# Minibinder variants against a GNAT family acetyltransferase

Target, a GNAT family acetyltransferase: MKIRRANKDDIDGLNILLYQVHGVHVNGRPDIFKKGEKKFSDKELKELLKDDTKPIFVATDENNNILGHCFCVFREVKNDKSLCDRKVLYIDDLCVDKNIRNSGIGKKLYEYVLNFAKENNFNSVTLEVWNFNGSALKFYEKIGFLPLKTLMEKQI

Starting minibinder, 86 residues: GLSPREELEYENDQILLEWIIAAINHKIALLPEVKEEYAEAIRAGASPEEIEEARERVFSTKEEIVNYKRLARLAAARIADYERRR

Co-folded model of the target and the binder:
Amino acid sequence: MKIRRANKDDIDGLNILLYQVHGVHVNGRPDIFKKGEKKFSDKELKELLKDDTKPIFVATDENNNILGHCFCVFREVKNDKSLCDRKVLYIDDLCVDKNIRNSGIGKKLYEYVLNFAKENNFNSVTLEVWNFNGSALKFYEKIGFLPLKTLMEKQI
Amino acid sequence: GLSPREELEYENDQILLEWIIAAINHKIALLPEVKEEYAEAIRAGASPEEIEEARERVFSTKEEIVNYKRLARLAAARIADYERRR
Repeated sequence: MKIRRANKDDIDGLNILLYQVHGVHVNGRPDIFKKGEKKFSDKELKELLKDDTKPIFVATDENNNILGHCFCVFREVKNDKSLCDRKVLYIDDLCVDKNIRNSGIGKKLYEYVLNFAKENNFNSVTLEVWNFNGSALKFYEKIGFLPLKTLMEKQI
Repeated sequence: GLSPREELEYENDQILLEWIIAAINHKIALLPEVKEEYAEAIRAGASPEEIEEARERVFSTKEEIVNYKRLARLAAARIADYERRR
């Protein structure tokens, strides 16, 4: 297994994982997430692959099959009126293929991204998890994430 | 019958299978282009490193097709199981 930046030849593998994770979201809140969709269109993926401020990392086997991905976004607060300067690496999506029995791929992919963030002088790594996704919540808690803020909803 | 959650999982797997099949078809259609890039690297007298890289891309594309077919069989098996229980 190796971890590297994604390239254009990875789009099919990325799409398979994007459909898998979107399925989890549809199952949790079908009133929010449309069936049969994915987070990024192929056009958006091609643009992301060119954007060094939104790196996509992939974990691959020896045959370059995509085992997992991590979509990142650089976020910076600089010279804000009320907020301190900060560089934050936002994890937009971290996903491992549901058919893989090899434990630890998600943690290794995260550790690679954490090291990338440290090497590029980010102050923290942040993410958002849908509350219906209990396995993701447990994963992030085990590797040391703490709640930063809460978005609350009252359905009417 | 299927629970409401199982109905959603069944529909998700049907959609996933369609996309895996699309990925298979895309890679099959891409394979002649990747093979031609390898042949052109040889004809143009590219460096040994460039020729090997082009050869590895052909191999990698073929391996992706094999893997996607495996993923398709797994999704199809889950779909068949849901259909037996509906």

The binder met the target with two helices. The helical part of the target's site ran from acidic Asp9 and Asp12, past Ile16, Tyr19 and Gln20, to Gly23 and Asn27. Target loops added Lys35 and Gly36, an asparagine stretch from Asn63 to Asn65, and a polar segment from Asp97 to Asn99.

All structures, and all gains, losses and ties in binding, were computed rather than measured.

## Step 1: Asp13Glu

Asp13, on the binder's first helix, formed a salt bridge with target Lys98 and was lengthened to glutamate. The prediction was that, should Asp13Glu be adopted, the target would be held more tightly, and the variant became the running best.

Glu13 kept the bridge. Elsewhere, binder Leu8 reached target Pro30, while binder Lys27 lost its hydrogen bond to the target's Asp9 backbone and binder Leu71 left target Asn99. The extra methylene may have let the charges pair with less strain.

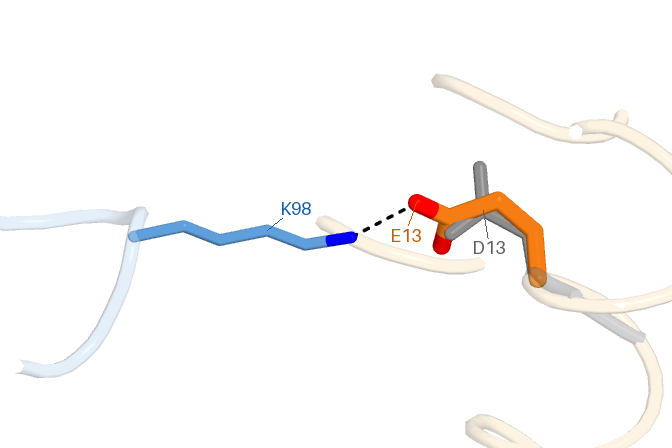
Asp13Glu, with the old side chain in gray, the new one in orange and target Lys98 in blue. The close-ups each come from a single predicted structure, whose polar contacts are dashed; the text goes by what most predictions agree on, which may be fewer bonds.

## Step 2: Glu64Asn

Glu64, on the binder's second helix, only grazed target Asp9 and Asn65. Glu64Asn was predicted to leave the binder gripping the target far more tightly, and it was carried forward.

The new asparagine hydrogen-bonded to target Asn65. Binder Lys27 regained its backbone bond, and binder Arg57 settled against target Asp9, though also near the like charge of target Lys8. A neutral amide plausibly suited the asparagine loop while removing repulsion from Asp9.

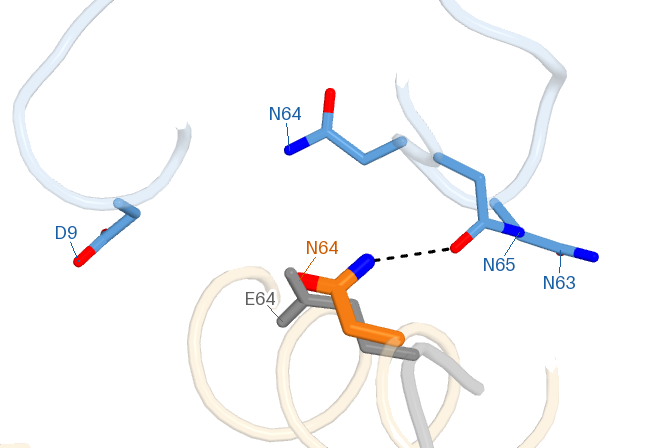
Glu64Asn with target Asp9, Asn63, Asn64 and Asn65.

## Step 3: Glu63Gly

Binder Glu63 rested against target Asn63. If Glu63Gly was made, binding was expected to be comparable, so the running best stood.

Glycine only brushed target Asn63 and Asn65, and binder Lys27 lost its salt bridge to target Asp12. The glutamate apparently contributed little, though the contacts did not explain why the lost bridge went unpenalized.

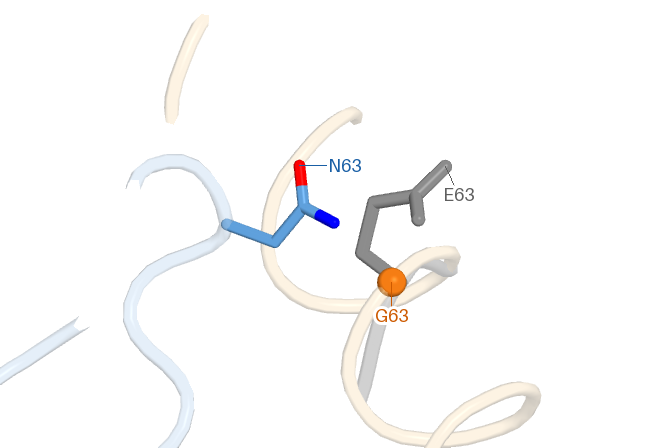
Glu63Gly beside target Asn63.

## Step 4: Phe59Lys

Binder Phe59 had no steady contact with the target. Assuming the binder acquired Phe59Lys, the modelled complex was about as stable as before, and phenylalanine stayed.

The lysine scarcely reached target Asn63, probably leaving its charge too peripheral to matter.

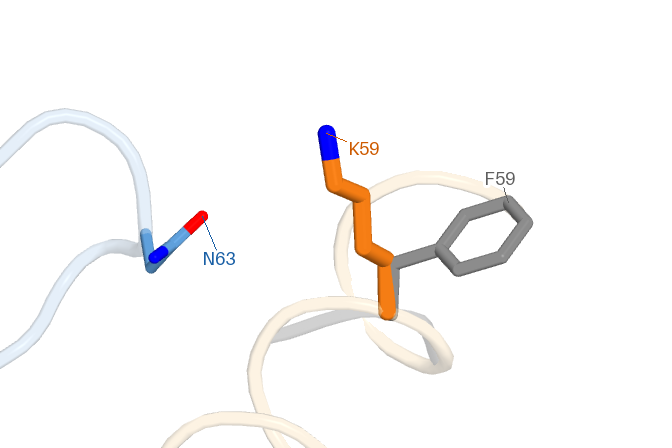
Phe59Lys beside target Asn63.

## Step 5: Glu9Ser

Binder Glu9 made only glancing contact with target Asn27. With Glu9Ser adopted, the target was predicted to be held about equally tightly, and the mutation was not kept.

Serine formed a hydrogen bond to that asparagine. Such a bond may only repay the cost of taking both partners away from water.

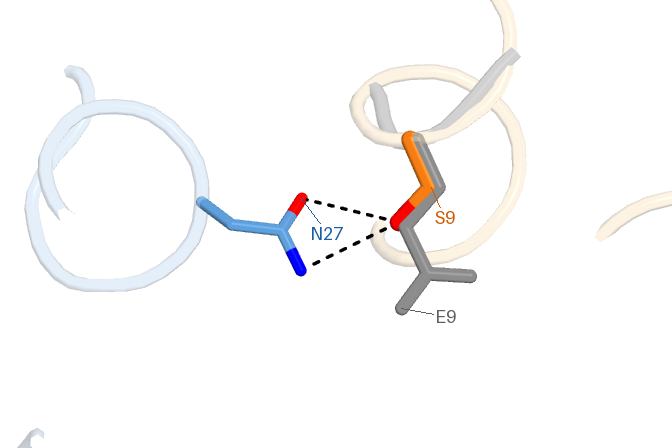
Glu9Ser beside target Asn27.

## Step 6: Asn67Tyr

Binder Asn67 lay against target Asn65. Asn67Tyr left predicted binding about as tight as before, so the running best was unchanged.

Tyrosine leaned on the same residue and gained no other partner, which suggested that the larger ring had little to add here.

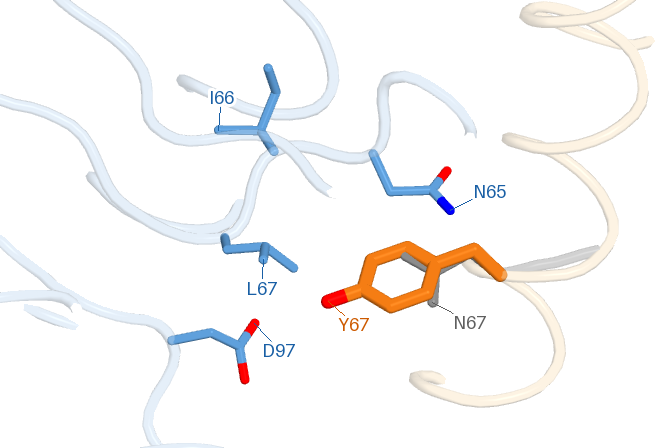
Asn67Tyr with target Asn65, Ile66, Leu67 and Asp97.

## Step 7: Tyr68Ser

Binder Tyr68 covered target Asp12 and Ile16 and hydrogen-bonded to the backbone of target Gly13. If Tyr68Ser was made, binding was expected to be poorer, and tyrosine was retained.

Serine kept only a faint contact with target Ile16. Although it also carries a hydroxyl, it was presumably too short to reach the backbone or to bury the surface that the ring had covered.

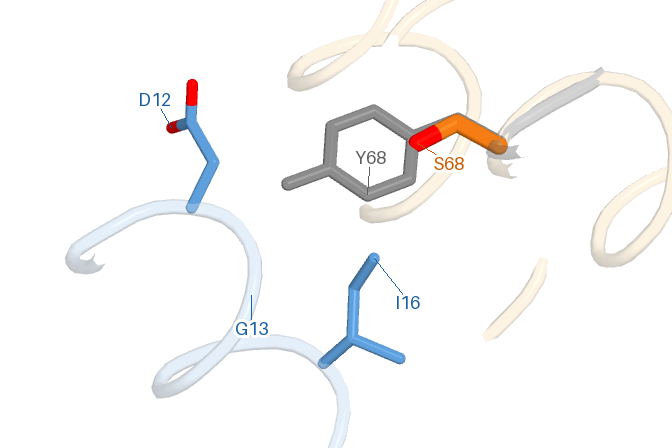
Tyr68Ser with target Asp12, Gly13 and Ile16.

## Step 8: Leu16Phe

Leu16, on the binder's first helix, sat against target Gln20. Assuming the binder acquired Leu16Phe, the complex was predicted to be far less stable, so leucine stayed.

Phenylalanine touched target Ile16 as well as Gln20, and the contacts alone did not explain the loss. A broad, rigid ring may have fitted poorly between the closely apposed helices.

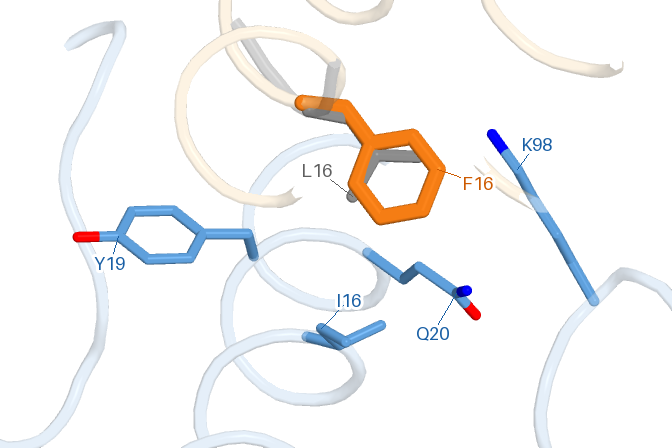
Leu16Phe with target Ile16, Tyr19, Gln20 and Lys98.

## Step 9: Trp19Ala

In the running best, binder Trp19 leaned on target Tyr19. Should Trp19Ala be adopted, the target was expected to be held more tightly. This variant became the running best, with Asp13Glu/Glu64Asn still in place.

Alanine still touched the tyrosine despite its much smaller size. One possibility was that the bulky indole had crowded the interface, and that a small, helix-favoring residue let the binder sit more comfortably.

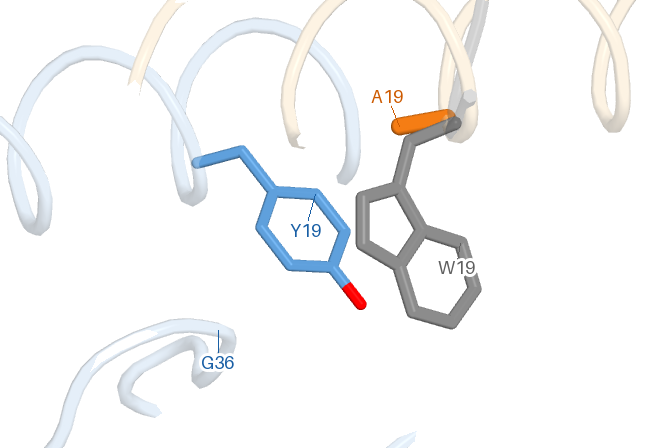
Trp19Ala with target Tyr19 and Gly36.

## Step 10: Leu8Met

Binder Leu8 nestled against target Asn27 and Pro30. Leu8Met was predicted to leave the binder attached about as tightly, and it was set aside.

Methionine kept the same partners. Either nonpolar side chain seemed able to cover this end of the site.

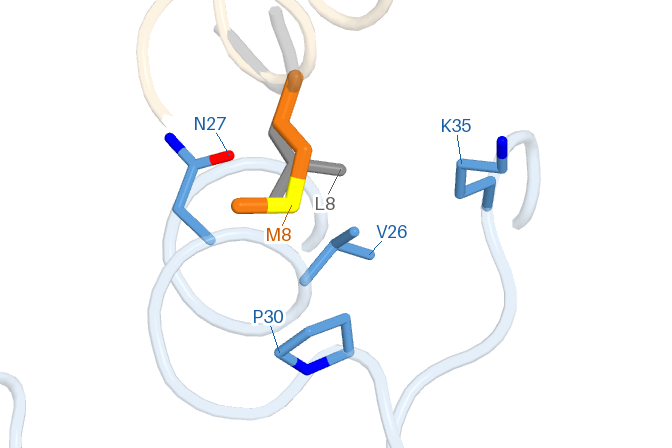
Leu8Met with target Val26, Asn27, Pro30 and Lys35.

## Step 11: Glu11Asp

Binder Glu11 formed a salt bridge with target Lys35. When Glu11Asp was made, computed binding was comparable, and glutamate remained.

Aspartate preserved the bridge, perhaps because the flexible lysine could adjust to a shorter partner.

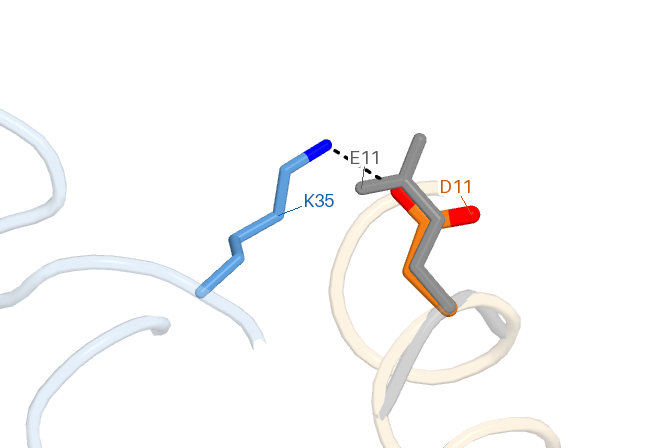
Glu11Asp beside target Lys35.

## Step 12: Leu16Ile

Binder Leu16 now contacted both Ile16 and Gln20 of the target. Assuming the binder acquired Leu16Ile, the modelled complex was about as stable as before, and the running best kept leucine.

The new isoleucine met target Tyr19 and Gln20, while binder Leu71 lost touch with target Ile16. Taken with Leu16Phe, this suggested that the position tolerated different branching at the same size much better than an aromatic ring.

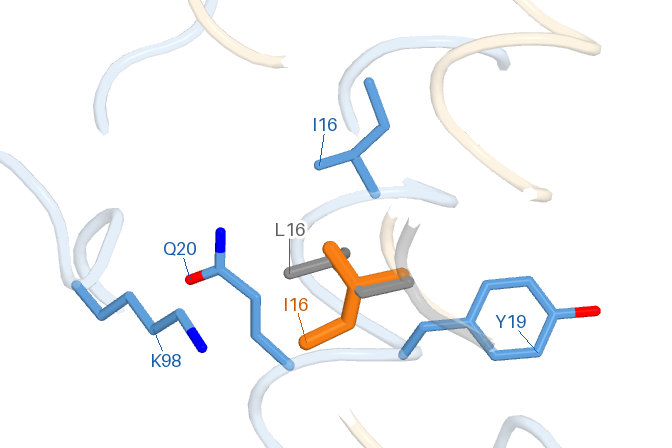
Leu16Ile with target Ile16, Tyr19, Gln20 and Lys98.

## Step 13: Ala19Val

Binder Ala19 touched target Tyr19. With Ala19Val adopted, the target was expected to be held about equally tightly, so alanine stayed.

Valine reached target Ile16 as well as Tyr19, and binder Ser60 gained a hydrogen bond to target Asn64. Since valine matched alanine, which had outranked tryptophan, modest size appeared to matter more than added contact.

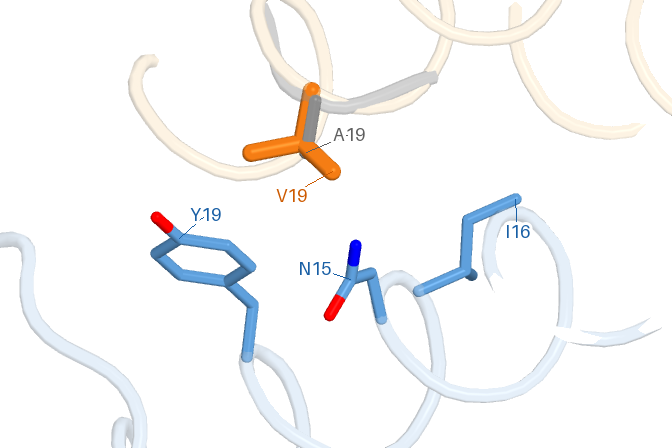
Ala19Val with target Asn15, Ile16 and Tyr19.

## Step 14: Ser60Tyr

Binder Ser60 rested on target Asn64. Ser60Tyr left predicted binding essentially as tight, and it was not carried forward.

Tyrosine spread across target Asn63 and Asn64. However, binder Phe59 lost its contact with target Asn63, and binder Asn64 lost a hydrogen bond to the backbone of target Asn64. The gain and losses may have cancelled.

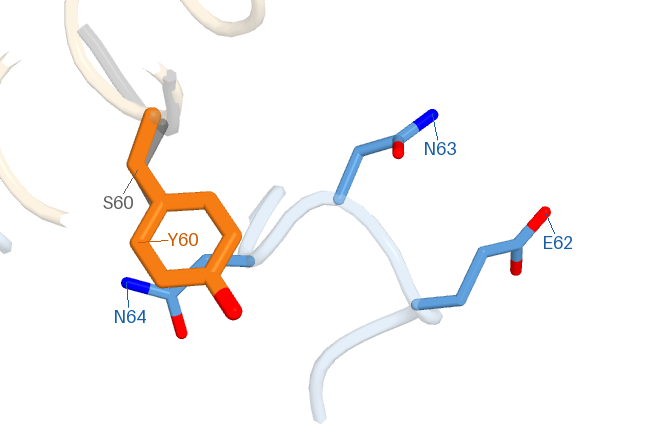
Ser60Tyr with target Glu62, Asn63 and Asn64.

## Step 15: Leu71Lys

Binder Leu71 made a nonpolar contact with target Ile16. If Leu71Lys was made, binding was expected to be comparable, and leucine was retained.

Lysine instead formed a salt bridge with target Asp97. The charge pair plausibly made up for the lost hydrophobic contact.

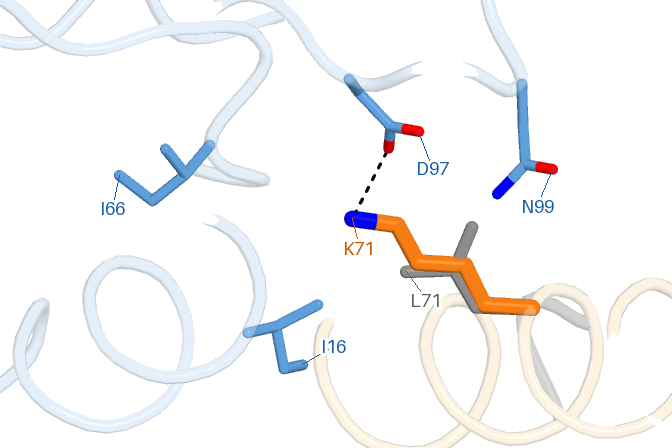
Leu71Lys with target Ile16, Ile66, Asp97 and Asn99.

## Asp13Glu/Glu64Asn/Trp19Ala

The best design overall carried Asp13Glu/Glu64Asn/Trp19Ala. Its predicted binding was far better than that of the start, and its interface was modelled with confidence.

Final sequence: GLSPREELEYENEQILLEAIIAAINHKIALLPEVKEEYAEAIRAGASPEEIEEARERVFSTKENIVNYKRLARLAAARIADYERRR

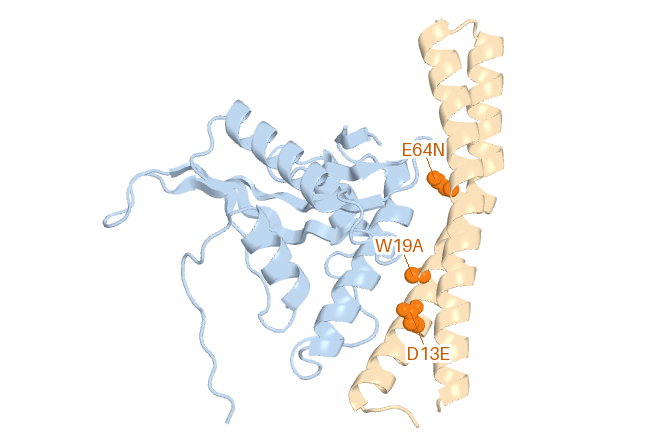
The final complex, with the target in pale blue, the binder in pale orange and the side chains that differ from the start as orange spheres.

## What this target wants from a binder

Around target Ile16, Tyr19 and Gln20, the predictions favored nonpolar side chains of limited size: leucine or isoleucine at binder position 16, and alanine or valine at 19. They favored tyrosine at binder position 68, where it covered target Asp12 and Ile16 and reached the Gly13 backbone.

Among polar positions, they preferred glutamate to aspartate at binder position 13, opposite target Lys98, and strongly preferred asparagine to glutamate at 64, beside the target's asparagine loop. Either acid served at binder position 11. Binder Asn12, His26, Lys27 and Arg57 also made polar contacts with the helical part of the site, but were never varied.

The substitutions tried at binder positions 8, 9, 59, 60, 63, 67 and 71 made little predicted difference, even when they added a hydrogen bond or salt bridge. On the binder, the predictions argued most strongly against phenylalanine at 16 and glutamate at 64, and also against tryptophan at 19 and shrinking Tyr68 to serine.